# Shaping a minibinder against a DUF4364 family protein

A phenylalanine stands out on one helix of our target, a DUF4364 family protein from a Clostridiaceae bacterium. Around it lie aliphatic, polar and charged side chains, and facing them is a 63-residue helical minibinder. Every structure and outcome here comes from computation, and none has been measured at the bench.

Target: MAESDITNAKLIILYIIKAFPGIPISELTEHALSSLYMDYFSFVQALEELKRDRLVMRSVRKNEHHLDGMKKPIERCDVTPEGEAVLSFLIPKMPAGIRSYLTAATSSRRAEAKKASFVTADDSLEADGTYRVRLTLSDGIRQIAKLDLHAPDEKTANTMCQRWKTSTTDLYGNLIRSLSDLTKEDDPPEV

Starting binder, our first running best: SPYTEGLTKKTKMTIMAFLAKMMITYGKEVLDLVETGSDDFDKIRRLLSRIKTDFENFVEVAS

This is the structural model for those sequences.
């Protein structure tokens, strides 16, 4: 398996966003991972650096929310003028062996076909009347998360599964932040 | 450079900043590997090769 680098990962991400202006972050993730160029952690690192350096900007559309009842806005991405400058200068300089990932990364059919294999959610009734909930996230290279939880009733189990499928990257990111953030505060993102 | 002719000063500065940040990122990775005693010399060479490429692109923009 060829090792990715962060520069090429950043260029591929910029290329996807340019191809799909305003793409939701969940769909951007699916496109990036389905390219098979980068793993989940490389994608998260590259995207965060692009946002920090203002090469990508995030936005929300009025009255648009997740369908899972959380009432959170759907975050979308656009390339800034600075990001376009970087992309336009560097994309022609990518090695020929890497450029095929650009076509793969912008394939809507490939992203949709891989979606079910990257994120799974299942619940089952246990003998004691509780529900076992199994949630997974992978990036095609490794399993990123595997959660094995119990829920007290079917409605709760179904909700957990539905939200995992629709808000996977947000939920995983929040979990990691909660377990690793010693401040215990949800400060606004820096701009 | 004929490849950078027509780029504004702001555009050149943006590209140079991006490349400089990438060279720093890869340099920190090399330093971490060296300081922890890593024997993965192939990884170190790949990181240095990336720094070399970023440097060459930086010089092209700056010329």
């Amino acid at each position: 398996m060829a090792e990715s680098d962060i520069t090429n990962a950043k260029l591929i991400i910029l290329y996807i966003i340019k191809a799909f202006p305003g793409i939701p972050i969940s769909e951007l993730t699916e496109h990036a991972l389905s390219s098979l160029y980068m793993d989940y952690f490389s994608f998260v690192q590259a995207l965060e650096e692009l946002k920090r350096d203002r090469l990508v900007m995030r936005s929300v559309r009025k009255n648009e929310h997740h369908l899972d009842g959380m009432k959170k806005p759907i975050e979308r991405c656009d390339v800034t003028p600075e990001g376009e400058a970087v992309l336009s200068f560097l994309i022609p300089k990518m090695p020929a062996g890497i450029r095929s990932y650009l076509t793969a990364a912008t394939s809507s059919r490939r992203a949709e076909a891989k979606k079910a294999s990257f994120v799974t959610a299942d619940d089952s009734l246990e003998a004691d009347g509780t529900y076992r909930v199994r949630l997974t996230l992978s990036d095609g290279i490794r399993q990123i998360a595997k959660l094995d939880l119990h829920a007290p009733d079917e409605k709760t189990a179904n909700t957990m599964c539905q939200r995992w499928k629709t808000s996977t990257t947000d939920l995983y990111g929040n979990l990691i932040r909660s377990l690793s953030d010693l401040t215990k505060e949800d400060d606004p993102p820096e701009v | 450079s004929p490849y950078t002719e027509g780029l504004t000063k702001k555009t050149k500065m943006t590209i140079m900043a991006f490349l400089a940040k990438m060279m720093i990122t890869y340099g920190k990775e090399v330093l971490d590997l060296v300081e922890t005693g890593s024997d993965d010399f192939d990884k170190i060479r790949r990181l240095l090769s990336r720094i070399k490429t970023d440097f060459e692109n930086f010089v092209e923009v700056a010329s």

## 1. Y26->F

Binder Y26, in helix 1, hydrogen-bonds to target T7, including its backbone. What happens without the hydroxyl? The mutation is predicted to be deleterious. No reliable binding pose emerges, which suggests that those hydrogen bonds help position the binder.

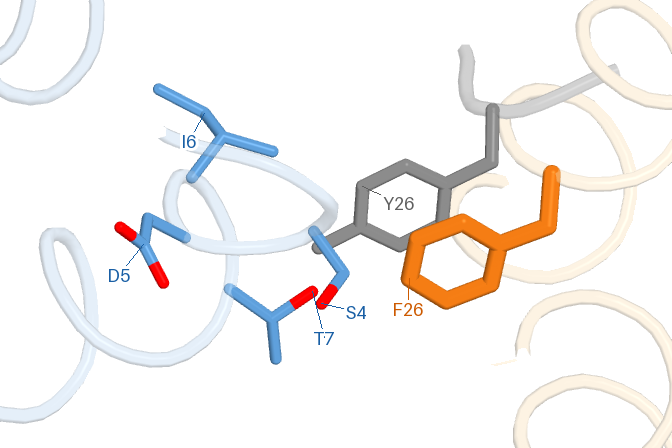
Y26->F beside target S4, D5, I6 and T7, with the old side chain gray, the new one orange and target residues blue. The close-ups each come from a single predicted structure, whose polar contacts are dashed; only those that persist from model to model count as bonds in the text.

## 2. M22->E

Binder M22, in helix 1, rests against target I6, T7 and K10. How does a carboxylate fare there? The prediction is neutral, so methionine stays. Glutamate touches and hydrogen-bonds to T7, perhaps offsetting the packing it gives up.

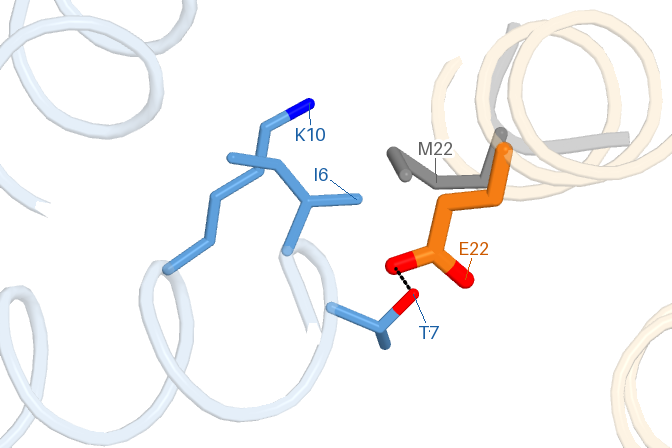
M22->E with target I6, T7 and K10.

## 3. D54->N

In helix 2, binder D54 only grazes target T7. Does its charge matter? Asparagine is predicted to be beneficial and enters the running best. It too only grazes T7, and binder K10 loses its salt bridge to target E82, so the contacts do not explain the gain.

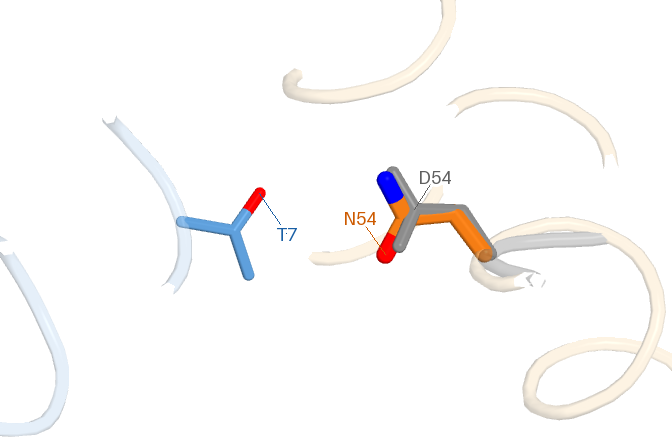
D54->N beside target T7.

## 4. F18->I + R46->L

Binder F18, in helix 1, nestles among target T7, K10, L55, V86 and L90, while R46 in helix 2 pairs with target E3. What if both become aliphatic? The variant is predicted to be strongly deleterious, and it cannot be placed confidently. Lost aromatic bulk, lost charge or both could be responsible.

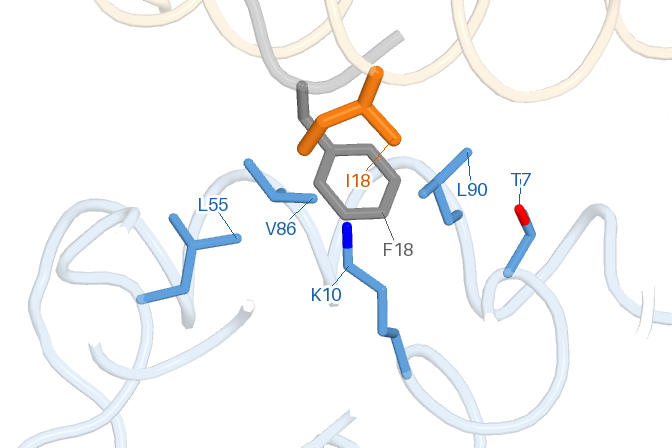
F18->I among target T7, K10, L55, V86 and L90.

## 5. N57->D

Binder N57, in helix 2, leans on target L90 and K93. What does an acid do beside that lysine? It is predicted to be deleterious. D57 forms a salt bridge with K93 and touches target F89 instead of L90. Holding a charge against that nonpolar surface may cost more than the bridge returns.

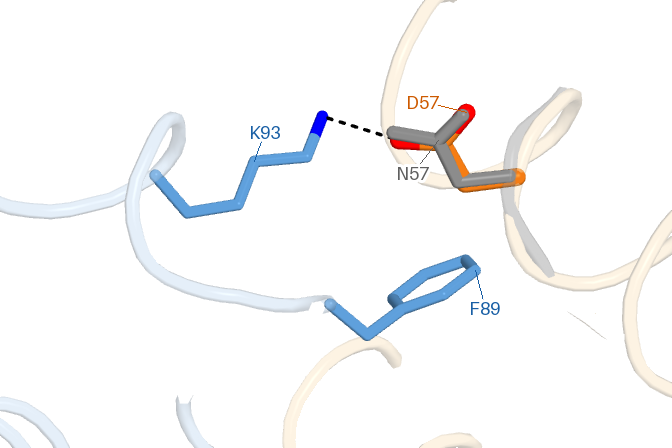
N57->D near target F89 and K93, with the old binder laid onto the new pose.

## 6. T4->F + E60->V

Binder loop residue T4 brushes target F89, while E60 in helix 2 lies against that ring and pairs with target K93. How do two hydrophobic replacements compare? Together they are predicted to be strongly deleterious, leaving no dependable pose. Valine cannot keep the salt bridge and phenylalanine may crowd the loop, but we cannot separate their effects.

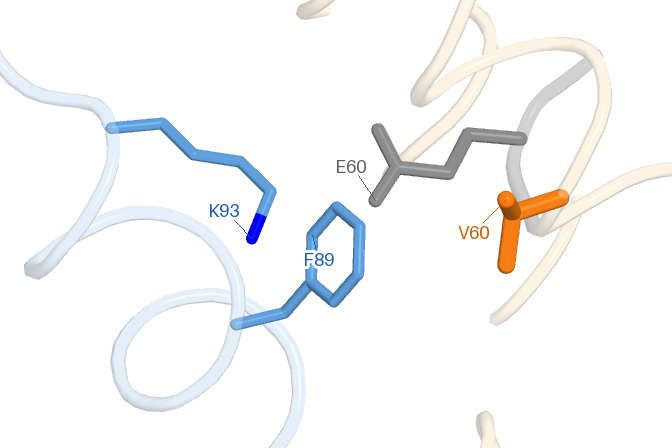
E60->V with target F89 and K93.

## 7. Y26->R + R46->A

In the running best, Y26 hydrogen-bonds to target D5 and T7 and touches I6, and binder R46 pairs with target E3. What if one position gains an arginine as the other loses it? The predicted effect is strongly deleterious. R26 bridges to target D5, touches T7 and hydrogen-bonds to N8, while A46 makes no lasting contact. Binder L19 and M22 also lose packing, and the new contacts apparently fail to compensate.

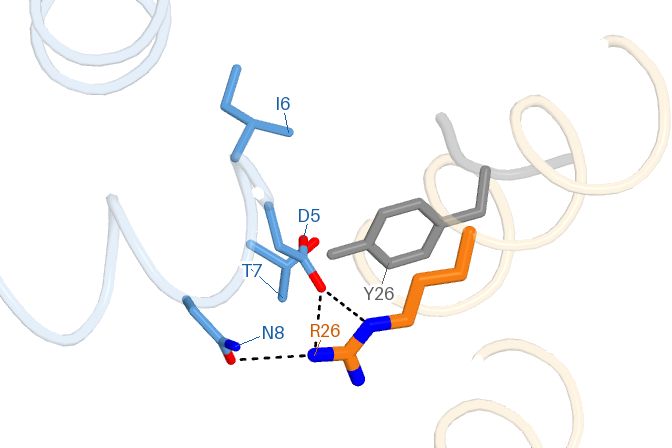
Y26->R with target D5, I6, T7 and N8.

## 8. K21->P + R50->N

Binder K21, in helix 1, forms a salt bridge with target D53. In helix 2, R50 bridges to target E3 and D5 and hydrogen-bonds to the S4 backbone. What follows from replacing both? This variant is predicted to be strongly deleterious. The binder shifts, with P21 skimming target S4 and T7 and N50 meeting target P95. Lost charge pairs and a proline-strained helix are both plausible causes.

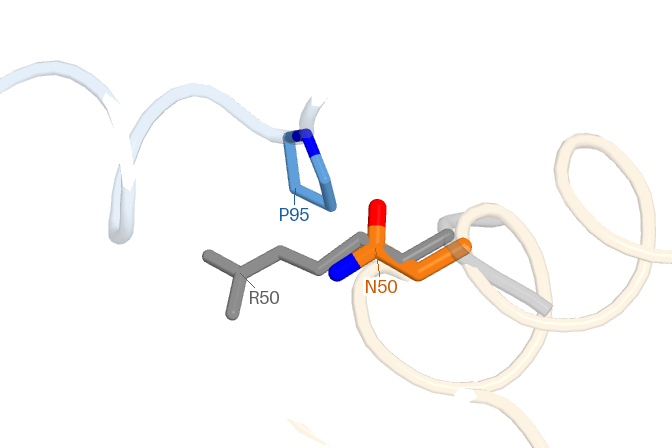
R50->N near target P95, with the old binder laid onto the new pose.

## 9. L19->F

Binder L19, in helix 1, touches target L90. What does a larger, aromatic side chain do here? It is predicted to be beneficial, and F19 joins N54 in the running best. The ring reaches both F89 and L90 of the target, and binder I15 gains contact with target V86. Fuller coverage of this hydrophobic patch is the likely reason.

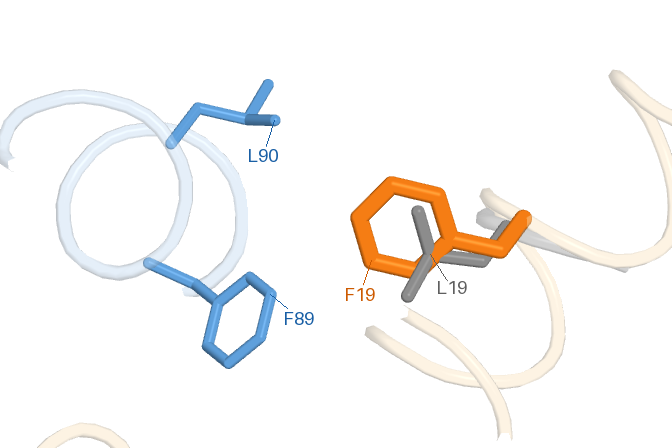
L19->F with target F89 and L90.

## 10. T11->Q + M22->N

On binder helix 1, T11 scarcely reaches target A85, while M22 contacts target I6, T7 and K10. How do two amides fare? The pair is predicted to be beneficial, and both are carried forward. Q11 settles against A85, and N22 keeps touching I6 and T7 while hydrogen-bonding to target T7 and K10. Binder K10 also regains its bridge to target E82. Either mutation could supply the gain, though a bond to T7 alone seems insufficient, since E22 made one too.

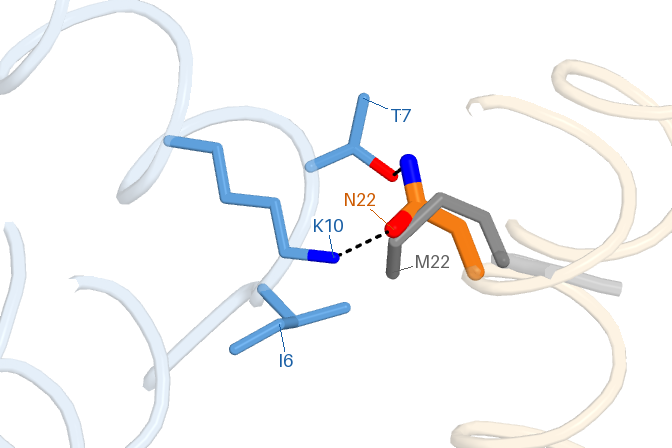
M22->N with target I6, T7 and K10.

## 11. Y26->F + E60->A

Binder Y26 still hydrogen-bonds to target D5 and T7, and binder E60 pairs with target K93. What happens when both polar groups go? The result is predicted to be strongly deleterious. F26 lies against target D5 and I6 without hydrogen bonds, and A60 has no stable partner. Variant 1 suggests that the hydroxyl matters, and the missing salt bridge may add to the cost.

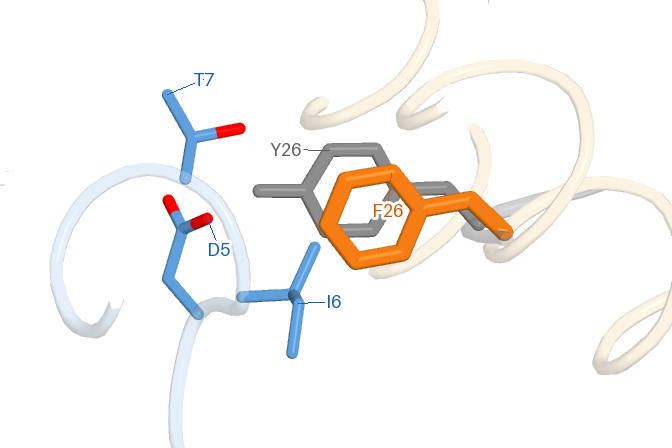
Y26->F with target D5, I6 and T7.

## 12. F18->N

Binder F18 contacts target T7 and K10 as well as the nonpolar L55, V86 and L90. How does a small amide suit this mixed setting? It is predicted to be strongly deleterious. N18 hydrogen-bonds to target K10 but gives up the ring's packing, probably leaving the hollow underfilled.

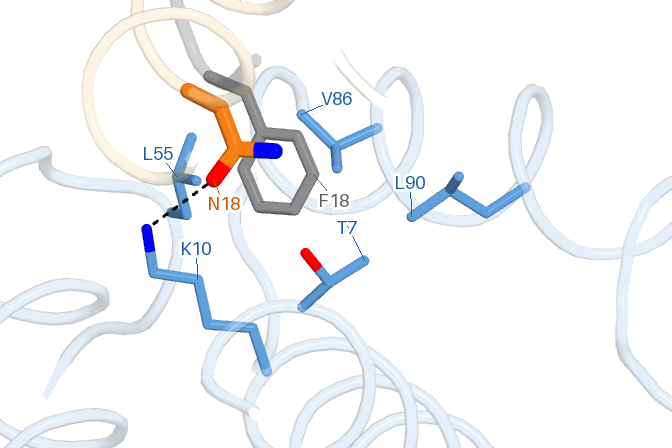
F18->N among target T7, K10, L55, V86 and L90.

## 13. F18->I

And if binder F18, in that same hollow, becomes a hydrophobic isoleucine? This too is predicted to be strongly deleterious, with no trustworthy pose. Hydrophobicity alone seems insufficient without the ring's size and flat shape. This mutation could therefore account for variant 4, although R46->L remains untested alone.

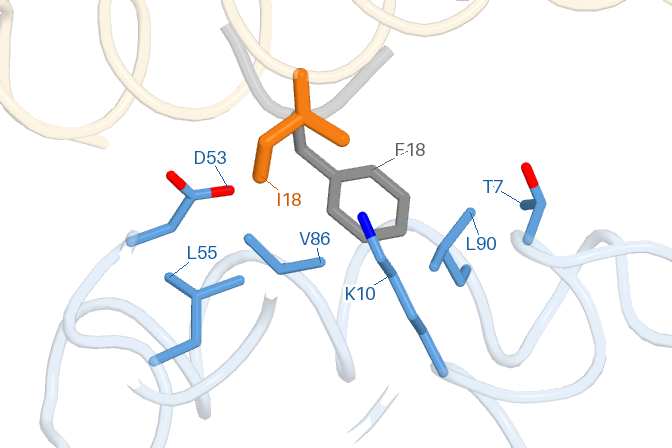
F18->I among target T7, K10, D53, L55, V86 and L90.

## 14. T25->I

Binder T25, in helix 1, touches target I6. Does a greasier side chain change anything? The mutation is predicted to be neutral and is not kept. I25 retains I6 and reaches target E49, but nonpolar contact with an acidic residue probably adds little.

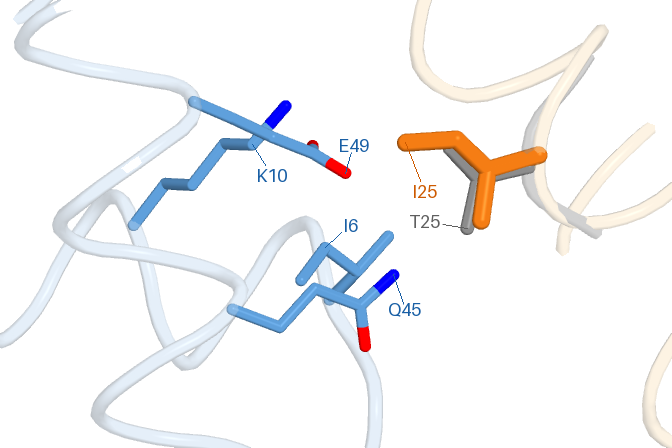
T25->I with target I6, K10, Q45 and E49.

## 15. K21->Y

Binder K21 both lies against target D53 and pairs with its charge. What does tyrosine do in its place? The predicted effect is neutral, and lysine stays. Y21 keeps the contact without the salt bridge, while binder Y26 gains a hydrogen bond to the backbone of target I6. The bridge may be dispensable, or its loss may be compensated.

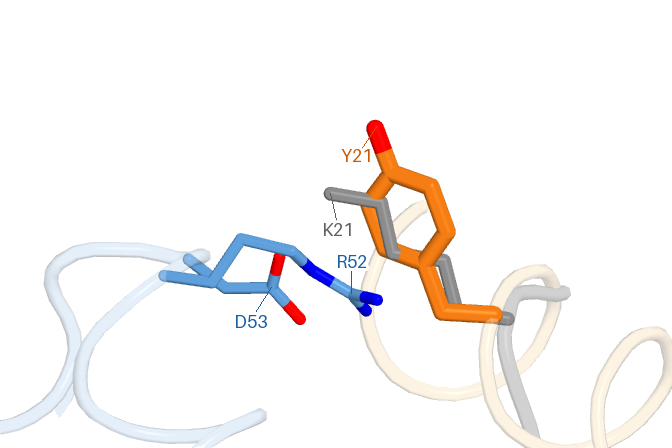
K21->Y with target R52 and D53.

## 16. Y3->W + I15->V

Binder loop residue Y3 rests on target F89, P92 and K93, and I15 in helix 1 covers target A85, V86 and F89. What if one grows while the other shrinks? The combination is predicted to be deleterious. W3 loses K93, while V15 keeps the same partners. Binder K10 also parts from target E82, and binder F18 from target T7. The fit may be looser, but neither mutation can be singled out.

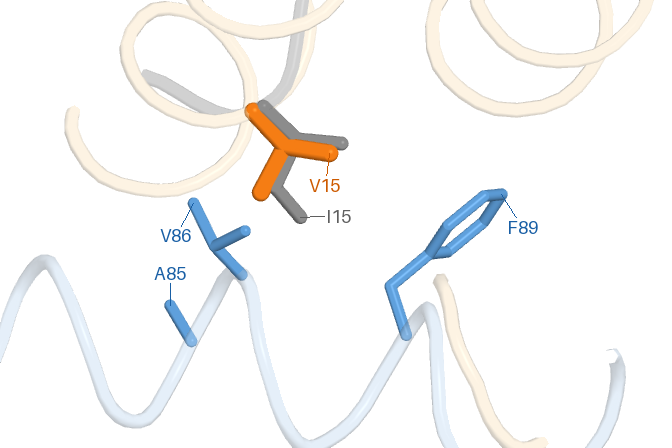
I15->V with target A85, V86 and F89.

## What this target wants

The best design carries T11->Q + L19->F + M22->N + D54->N. It is predicted to be far better than the start, with a confidently modelled interface.

Final binder: SPYTEGLTKKQKMTIMAFFAKNMITYGKEVLDLVETGSDDFDKIRRLLSRIKTNFENFVEVAS

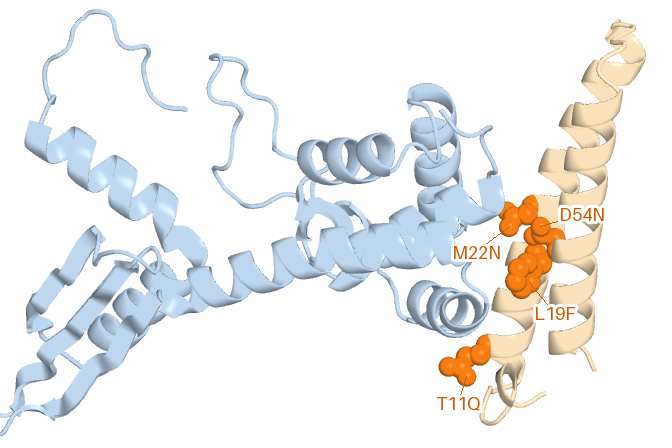
The final complex, with the target pale blue, the binder pale orange and side chains that differ from the start as orange spheres.

The predictions favor an aromatic center on binder helix 1. F18 fills the hollow lined by target L55, V86 and L90, while F19 covers target F89 and L90, with binder I15 alongside.

Around target T7, they favor uncharged hydrogen-bonding side chains: tyrosine at binder position 26, asparagine at 22 (tested only together with Q11) and asparagine at 54, which also bonds to T7 in the final model. Complementary charges flank this center, with binder R46 and R50 meeting target E3, binder E60 meeting target K93, and binder K10 meeting target E82, although no variant isolates their worth. Binder positions 21 and 25 appear more tolerant, accepting tyrosine and isoleucine respectively.

The predictions disfavor shrinking binder F18, removing the Y26 hydroxyl and placing aspartate at 57. They also disfavor the paired changes that strip flanking charges, including the one that puts proline in helix 1. A new salt bridge or hydrogen bond has to be weighed against the contacts it replaces.